# Substitutions in a minibinder against an Apilactobacillus DUF2513 protein

The target was a DUF2513 domain-containing protein from Apilactobacillus, possibly a single domain of it.

Target sequence: MKLNHECVRKCLLVLENNIGVANAVDSKKLINALDYDKDESFYALQKLSEGGFIVGGPTVLYPVGGAQKHYAPITDITWKGHEYLDAIRDDKIWKKAKSATSSLKSVSLSVMKDVASHFLTEYIKGNLM

Starting binder sequence: SREYKEELIEEAVYILRRILEKRGKSDEEIEEKVRKLRKAAERLSPSIIKHLIEELEEEDEEA

Modelled complex:
């Protein structure tokens, strides 16, 4: 399944507003509340967790009898997740990052993070000079 | 930590001042840009401030 980076961004923005000290987010409730396809949202959160952007979230287990979805709570946004949020929270920076990567067949979260961070720092630098 | 972030902000401010001084900017213009940098950095993580420092260092070398 192809990663929907708009869905990833939306997931992080919602998590930022809902995760607090001793306050986790139910990953199934989050998936059901988003305006994205449920499999897309599941996949976005799964990749955020695998990439080290969030702690917890949905995963697939492979018991005897086939693949089974598991909906662990999301307990934290990591330092890496917050770095990405800093870069993508502003719509202008996000639009530039999407435009810069739009011709690529597949873009990882790490690549998108590096691209967005570049545009954020370039924007800040440009306002100072 | 907050102390680490403050150190990074001051490093960025120092480099920015040096660049703007090399470019002949007035003291008033330099202080305005420093205020803008401090304000922008308040909302940023330390990691993003480190990236900004790297960009400023490259700019300083080109000046």
């Amino acid at each position: 399944m192809k990663l929907n980076h708009e869905c990833v961004r939306k997931c992080l923005l919602v998590l930022e507003n809902n995760i607090g000290v001793a306050n986790a987010v139910d990953s199934k409730k989050l998936i059901n509340a988003l305006d994205y396809d449920k499999d897309e949202s599941f996949y976005a959160l799964q990749k955020l967790s695998e990439g080290g952007f969030i702690v917890g979230g949905p995963t697939v287990l492979y018991p005897v009898g086939g693949a089974q979805k598991h909906y662990a709570p999301i307990t934290d946004i990591t330092w890496k997740g917050h770095e990405y949020l800093d870069a993508i929270r502003d719509d202008k920076i996000w639009k530039k990052a999407k435009s810069a990567t739009s011709s690529l067949k597949s873009v990882s979260l790490s690549v998108m993070k590096d691209v967005a961070s570049h545009f954020l720092t370039e924007y800040i630098k440009g306002n100072l000079m | 930590s907050r102390e680490y972030k403050e150190e990074l902000i001051e490093e960025a401010v120092y480099i920015l001042r040096r660049i703007l001084e090399k470019r002949g900017k007035s003291d008033e213009e330099i202080e305005e840009k420093v205020r803008k940098l401090r304000k922008a950095a308040e909302r940023l993580s330390p990691s993003i401030i480190k990236h900004l420092i790297e960009e400023l260092e490259e700019e300083d070398e080109e000046a």

All structures and binding outcomes below were predicted by computation, and none was measured.

## 1. E59D

Binder E59, in helix 3, formed a salt bridge with target K125 and lay against M129. Shortening it to aspartate was predicted to be harmless, although the mutant could not be placed reliably on the target. Keeping the negative charge may have been enough. The starting design remained the parent sequence.

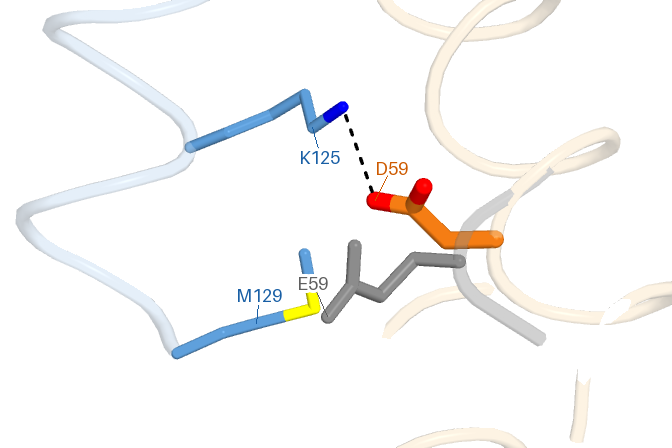
E59D beside target K125 and M129, with the old side chain in gray, the new one in orange and target residues in blue. These views use one predicted model apiece and draw its polar contacts as dashes; the text goes by what most predictions agree on, which may be fewer bonds.

## 2. R23D+L52K+E59L

Binder R23, in helix 1, grazed target M129. In helix 3, L52 rested against target I124 and K125, and E59 paired with K125. Computed binding went down, and the mutant was dropped. Its pose was uncertain, but placing a lysine near K125 while removing that residue's acidic partner was plausibly unfavorable.

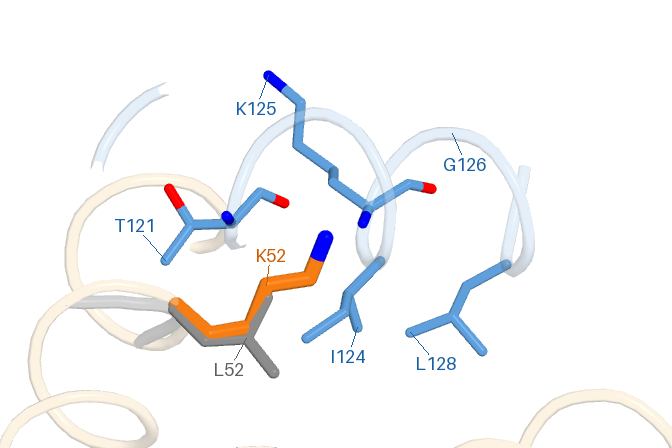
L52K overlaid on the parent pose, near target T121, I124, K125 and L128.

## 3. S45H

Binder S45, in the loop before helix 3, hydrogen-bonded to target D86 through both side chain and backbone. Histidine here was predicted to be helpful, and the mutant became the parent sequence. H45 kept the backbone bond to D86, bonded to the backbone of target W79, and nestled against W79, H82 and E83. Its ring probably covered surface that serine was too small to reach, while still offering a polar group.

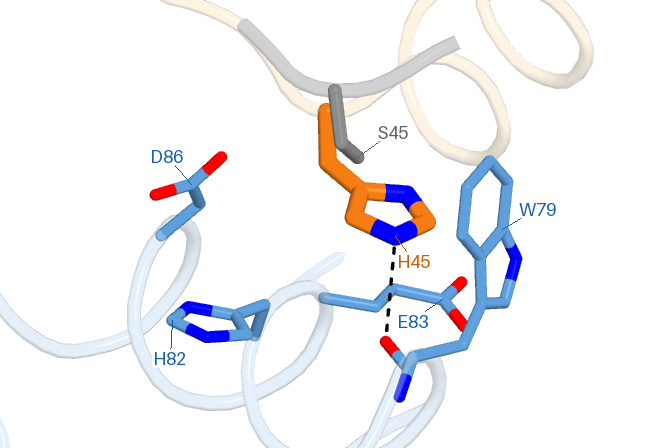
S45H among target W79, H82, E83 and D86.

## 4. R23K+K36L+E55S

Binder R23 brushed target M129, and K36, in helix 2, brushed N127 and L128. Binder E55, in helix 3, formed a salt bridge with target K125 but also sat near the like-charged E122. Computed binding went up, and all three substitutions were carried forward.

S55 hydrogen-bonded to both E122 and K125. K23 and L36 touched the target only lightly, and binder E59 lost its contact with M129. A neutral hydroxyl may have suited the oppositely charged pair better than an acid did, though its contribution was not isolated.

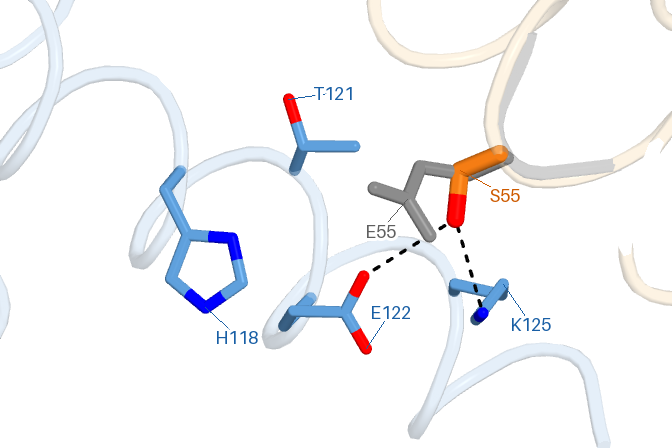
E55S with target H118, T121, E122 and K125.

## 5. L37I+L56Q+E59A

Binder L37, in helix 2, contacted target L128. In helix 3, L56 lay along target K125 while E59 paired with its charge. The combination was predicted to be very harmful and was discarded. No dependable pose emerged. Losing both nonpolar and ionic contact with K125 could explain the drop, as could a poor fit of the branched isoleucine against L128.

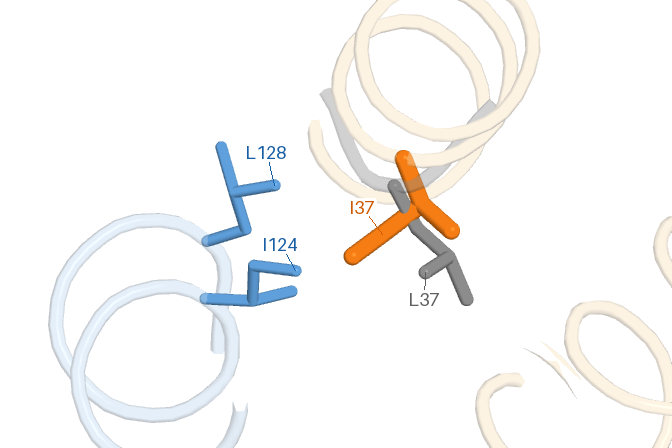
L37I near target I124 and L128.

## 6. K33Y+A40V+L56F

In helix 2, binder K33 hydrogen-bonded to the backbone of target N127 and leaned on L128, whereas A40 had no persistent contact. Binder L56 flanked target K125. Computed binding fell sharply, so the parent sequence was kept. The mutant's placement was unresolved. Two new aromatic rings may have crowded the end of the target helix, but no single substitution could be blamed.

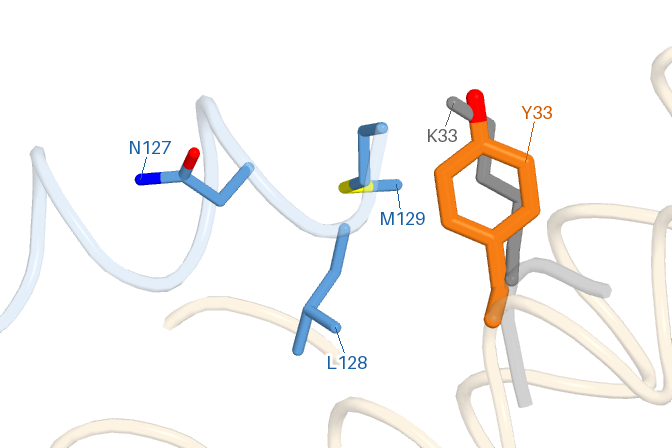
K33Y near target N127, L128 and M129.

## 7. R43K+I53V+E59D

Binder R43, at the end of helix 2, skimmed target D86. I53, in helix 3, made no lasting target contact, and E59 paired with target K125. These substitutions were predicted to be harmless but were not retained. K43 still skimmed D86, V53 stayed off the target, and D59 kept the salt bridge, although binder L44 lost contact with target I124. Preserving the charges probably limited the effect.

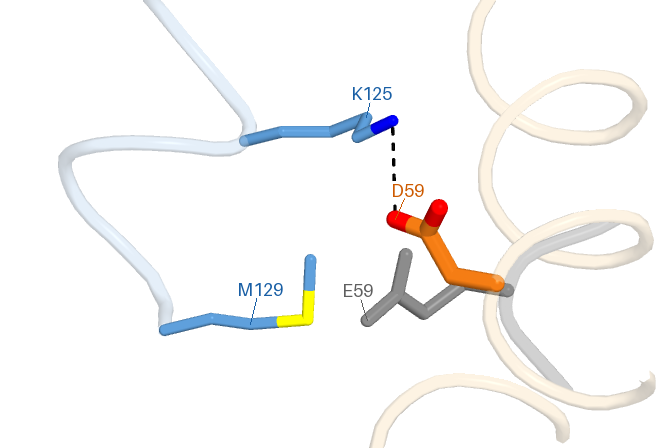
E59D with target K125 and M129.

## 8. L44I+H45I+L52S

In the binder loop, L44 touched target I124, while H45 engaged W79, H82, E83 and D86. Binder L52 covered target T121, I124 and K125. Computed binding went down steeply, and the mutant was set aside with no trustworthy pose. Isoleucine could not supply histidine's side-chain hydrogen bond, and serine likely left much of the surface under L52 uncovered.

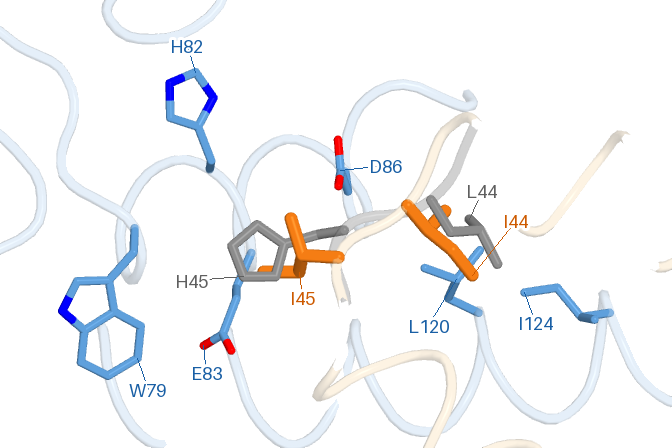
H45I and L44I near target W79, H82, E83, D86, L120 and I124.

## 9. L16A+P46Q+L52M

Binder L16, in helix 1, met target L128. P46, at the start of helix 3, sat against target W79, and L52 spanned T121, I124 and K125. The prediction was strongly harmful, and the parent sequence stood. The binding geometry was uncertain. Alanine may have left a gap beside L128, glutamine lacked proline's rigid ring, and the more flexible methionine may have fitted less snugly than leucine.

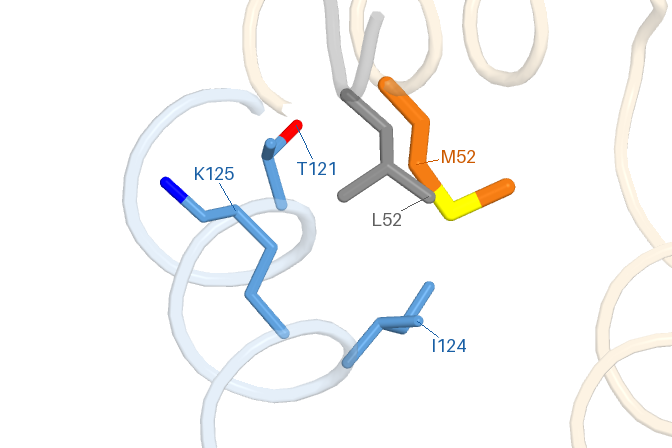
L52M beside target T121, I124 and K125.

## 10. H45Q

Binder H45 contacted target W79, H82, E83 and D86, with hydrogen bonds to W79 and D86. With glutamine in its place, computed binding went down, so histidine was kept.

Q45 retained contact with H82 and E83 and the backbone bond to D86, but no longer touched or bonded to W79. Nearby, binder L44 shifted from target I124 to D86, and binder S47 traded packing against E83 for a hydrogen bond. Since serine also lacked the W79 interactions, they were a likely source of histidine's advantage.

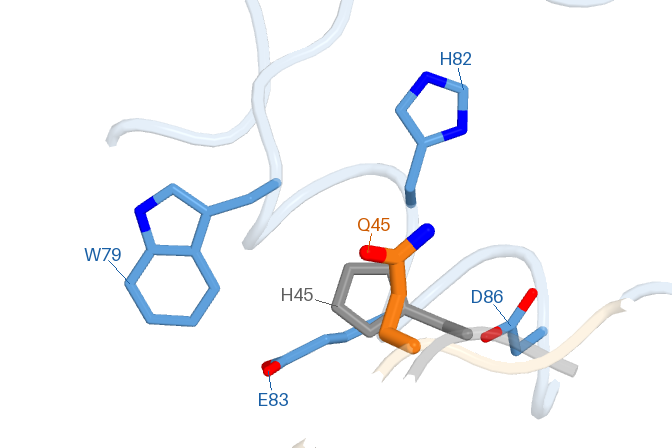
H45Q among target W79, H82, E83 and D86.

## 11. L20I+S55D

Binder L20, in helix 1, lightly touched target L128 and M129, and S55 hydrogen-bonded to target E122 and K125. The pair of substitutions was predicted to be severely harmful and was not adopted. No reliable complex was obtained. Aspartate may have restored the repulsion with E122 suspected for E55, although L20I could also have contributed.

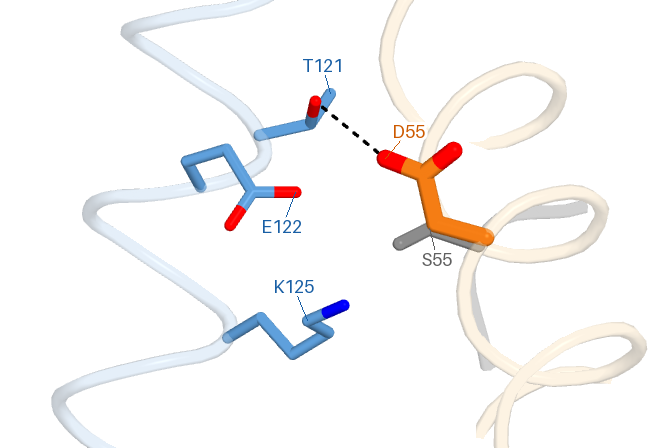
S55D near target T121, E122 and K125.

## 12. L20P+R43K

Binder L20 made glancing contact with target L128 and M129, as did R43 with D86. Computed binding declined, leaving the parent sequence unchanged.

P20 made no regular target contact, while K43 behaved like the arginine. Binder K33 moved its hydrogen bond from the backbone of target N127 to that of M129, and E59 lay against K125 in place of L56. Because R43K had been tolerated in mutant 7, distortion of helix 1 by proline was the likelier cause.

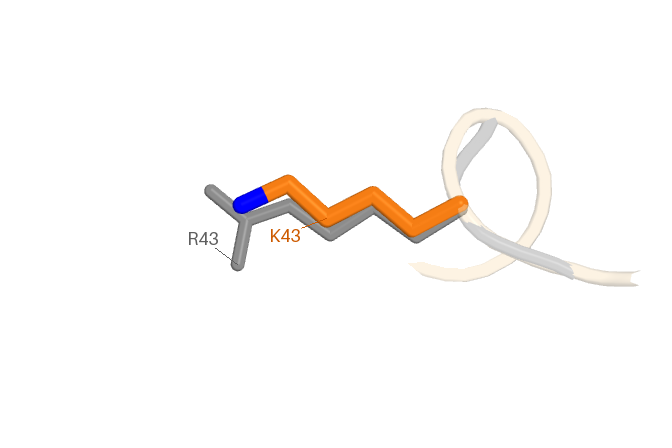
R43K, with no target residue close enough to be drawn.

## 13. A40I+H51R

Binder A40 had no consistent contact with the target, and H51, in helix 3, hydrogen-bonded to target E83. Together the substitutions were predicted to be helpful, and this mutant became the parent sequence.

I40 reached target I124, and binder L36 settled against L128. R51 formed salt bridges with target E83 and D114 and lay against S117, despite approaching the positively charged K113. Both the added nonpolar contact and arginine's reach to the acidic residues could have contributed, and their effects were not separated.

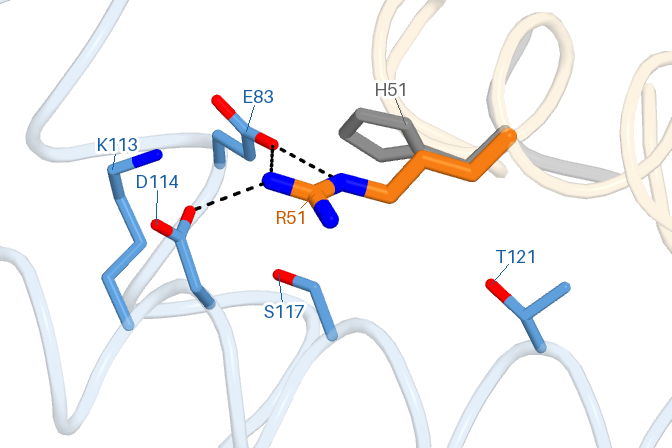
H51R with target E83, K113, D114, S117 and T121.

## 14. E29F+R43K+E59D

Binder E29, in helix 2, did not engage the target, R43 grazed target D86, and E59 paired with K125. Computed binding held roughly level, and the substitutions were not kept. F29 only brushed target M129, K43 still grazed D86, and D59 lay against K125 with the salt bridge intact. The new ring was probably too peripheral to add much.

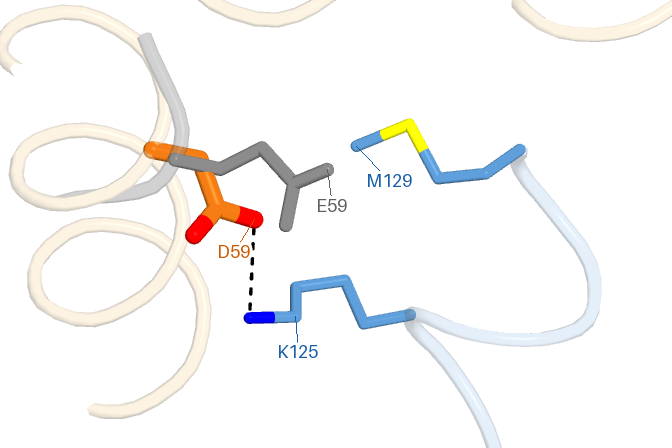
E59D next to target K125 and M129.

## 15. K39R

Binder K39, in helix 2, had no stable contact with the target. Arginine was predicted to be harmless and likewise found no partner, as expected for a conservative exchange outside the interface. The parent sequence kept its lysine.

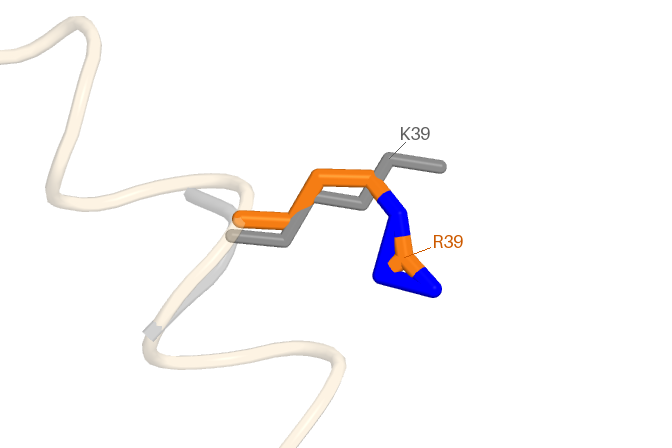
K39R, with no target residue within drawing range.

## 16. L56S+E59Q

Binder L56 rested along target K125, and E59 formed a salt bridge with it. Computed binding went down, and neither substitution was carried forward.

S56 only grazed target K125 and M129, and Q59 made a neutral hydrogen bond to K125. Binder K23 gained a bond to the backbone of M129, which evidently did not compensate. The lysine probably favored both nonpolar cover for its stem and a negative charge at its tip.

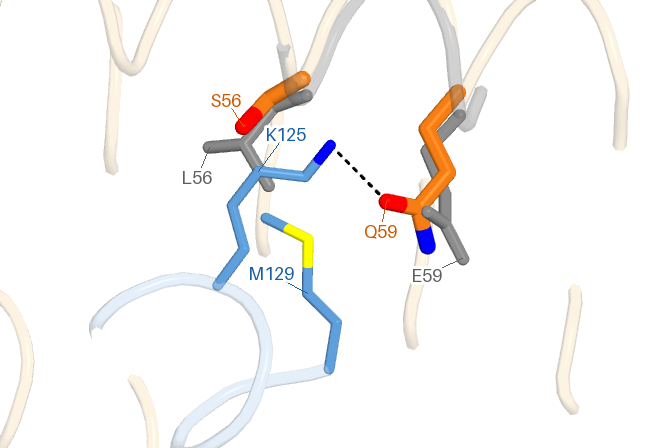
E59Q and L56S beside target K125 and M129.

## 17. K25R+E59D

Binder K25, in the loop after helix 1, had no regular target partner, while E59 paired with target K125. The mutant was predicted to be harmless and did not replace the parent sequence. R25 hydrogen-bonded to the backbone of target M129, and D59 lay against K125 and preserved the salt bridge. A bond to the probably mobile chain end may have been worth little.

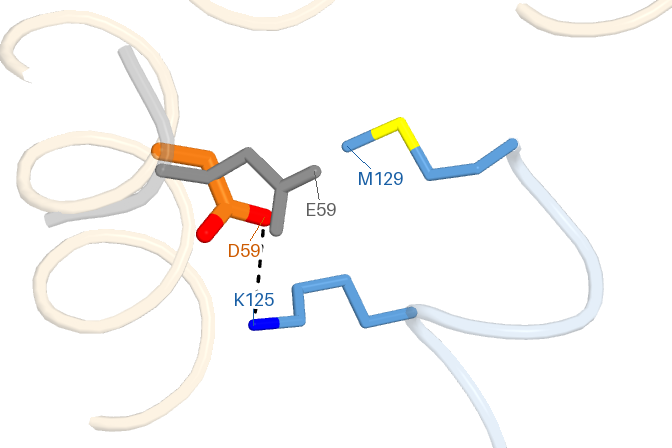
E59D close to target K125 and M129.

## 18. Y14A

Binder Y14, in helix 1, made no sustained contact with the target. Removing its ring left computed binding about the same. A14 also stayed clear of the target, suggesting that this position contributed little to the interface. The parent sequence was retained.

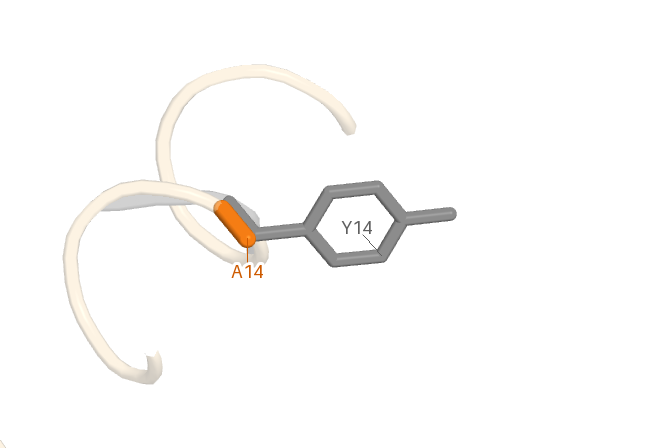
Y14A, with no target residue near enough to be shown.

## Final design and target preferences

The best design was mutant 13, which carried R23K+K36L+A40I+S45H+H51R+E55S. Its computed binding was far above that of the starting design, and its interface was modelled with confidence.

Final binder sequence: SREYKEELIEEAVYILRRILEKKGKSDEEIEEKVRLLRKIAERLHPSIIKRLIESLEEEDEEA

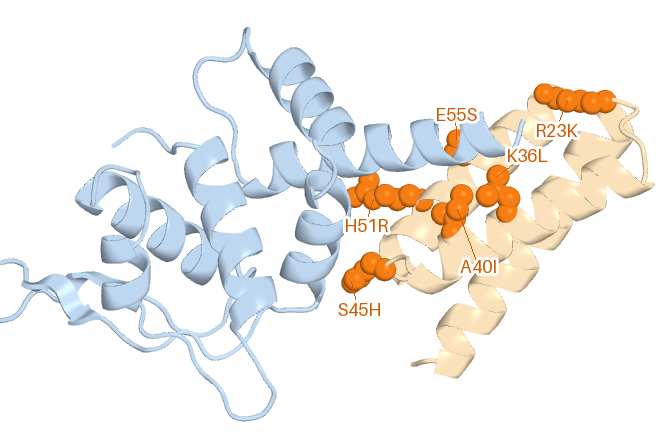
The whole final complex, with the target in pale blue, the binder in pale orange and side chains that differ from the start as orange spheres.

The predictions favored aliphatic side chains along the target's C-terminal helix. Binder L16, L36 and L37 gathered around target L128, I19 met M129, and I40, L44 and L52 covered I124. Binder I48 lay against target S117 and L120, while K33 bonded to the backbone of N127. Around target W79, histidine at binder position 45 was preferred over serine or glutamine, with P46 and S47 alongside it.

The charged surface appeared to need closely matched partners. The favored design placed a long, basic R51 between target E83 and D114, and a small, neutral S55 between E122 and K125. Target K125 was also served by the nonpolar L56 and an acid at binder position 59, where aspartate did about as well as glutamate.

The predictions argued against replacing binder L52 or L56, removing the charge at position 59, placing an acid at 55, or putting proline at 20, although each was tested only alongside other substitutions. The exchanges tried at peripheral binder positions 14, 25, 29, 39, 43 and 53 offered no computed gain.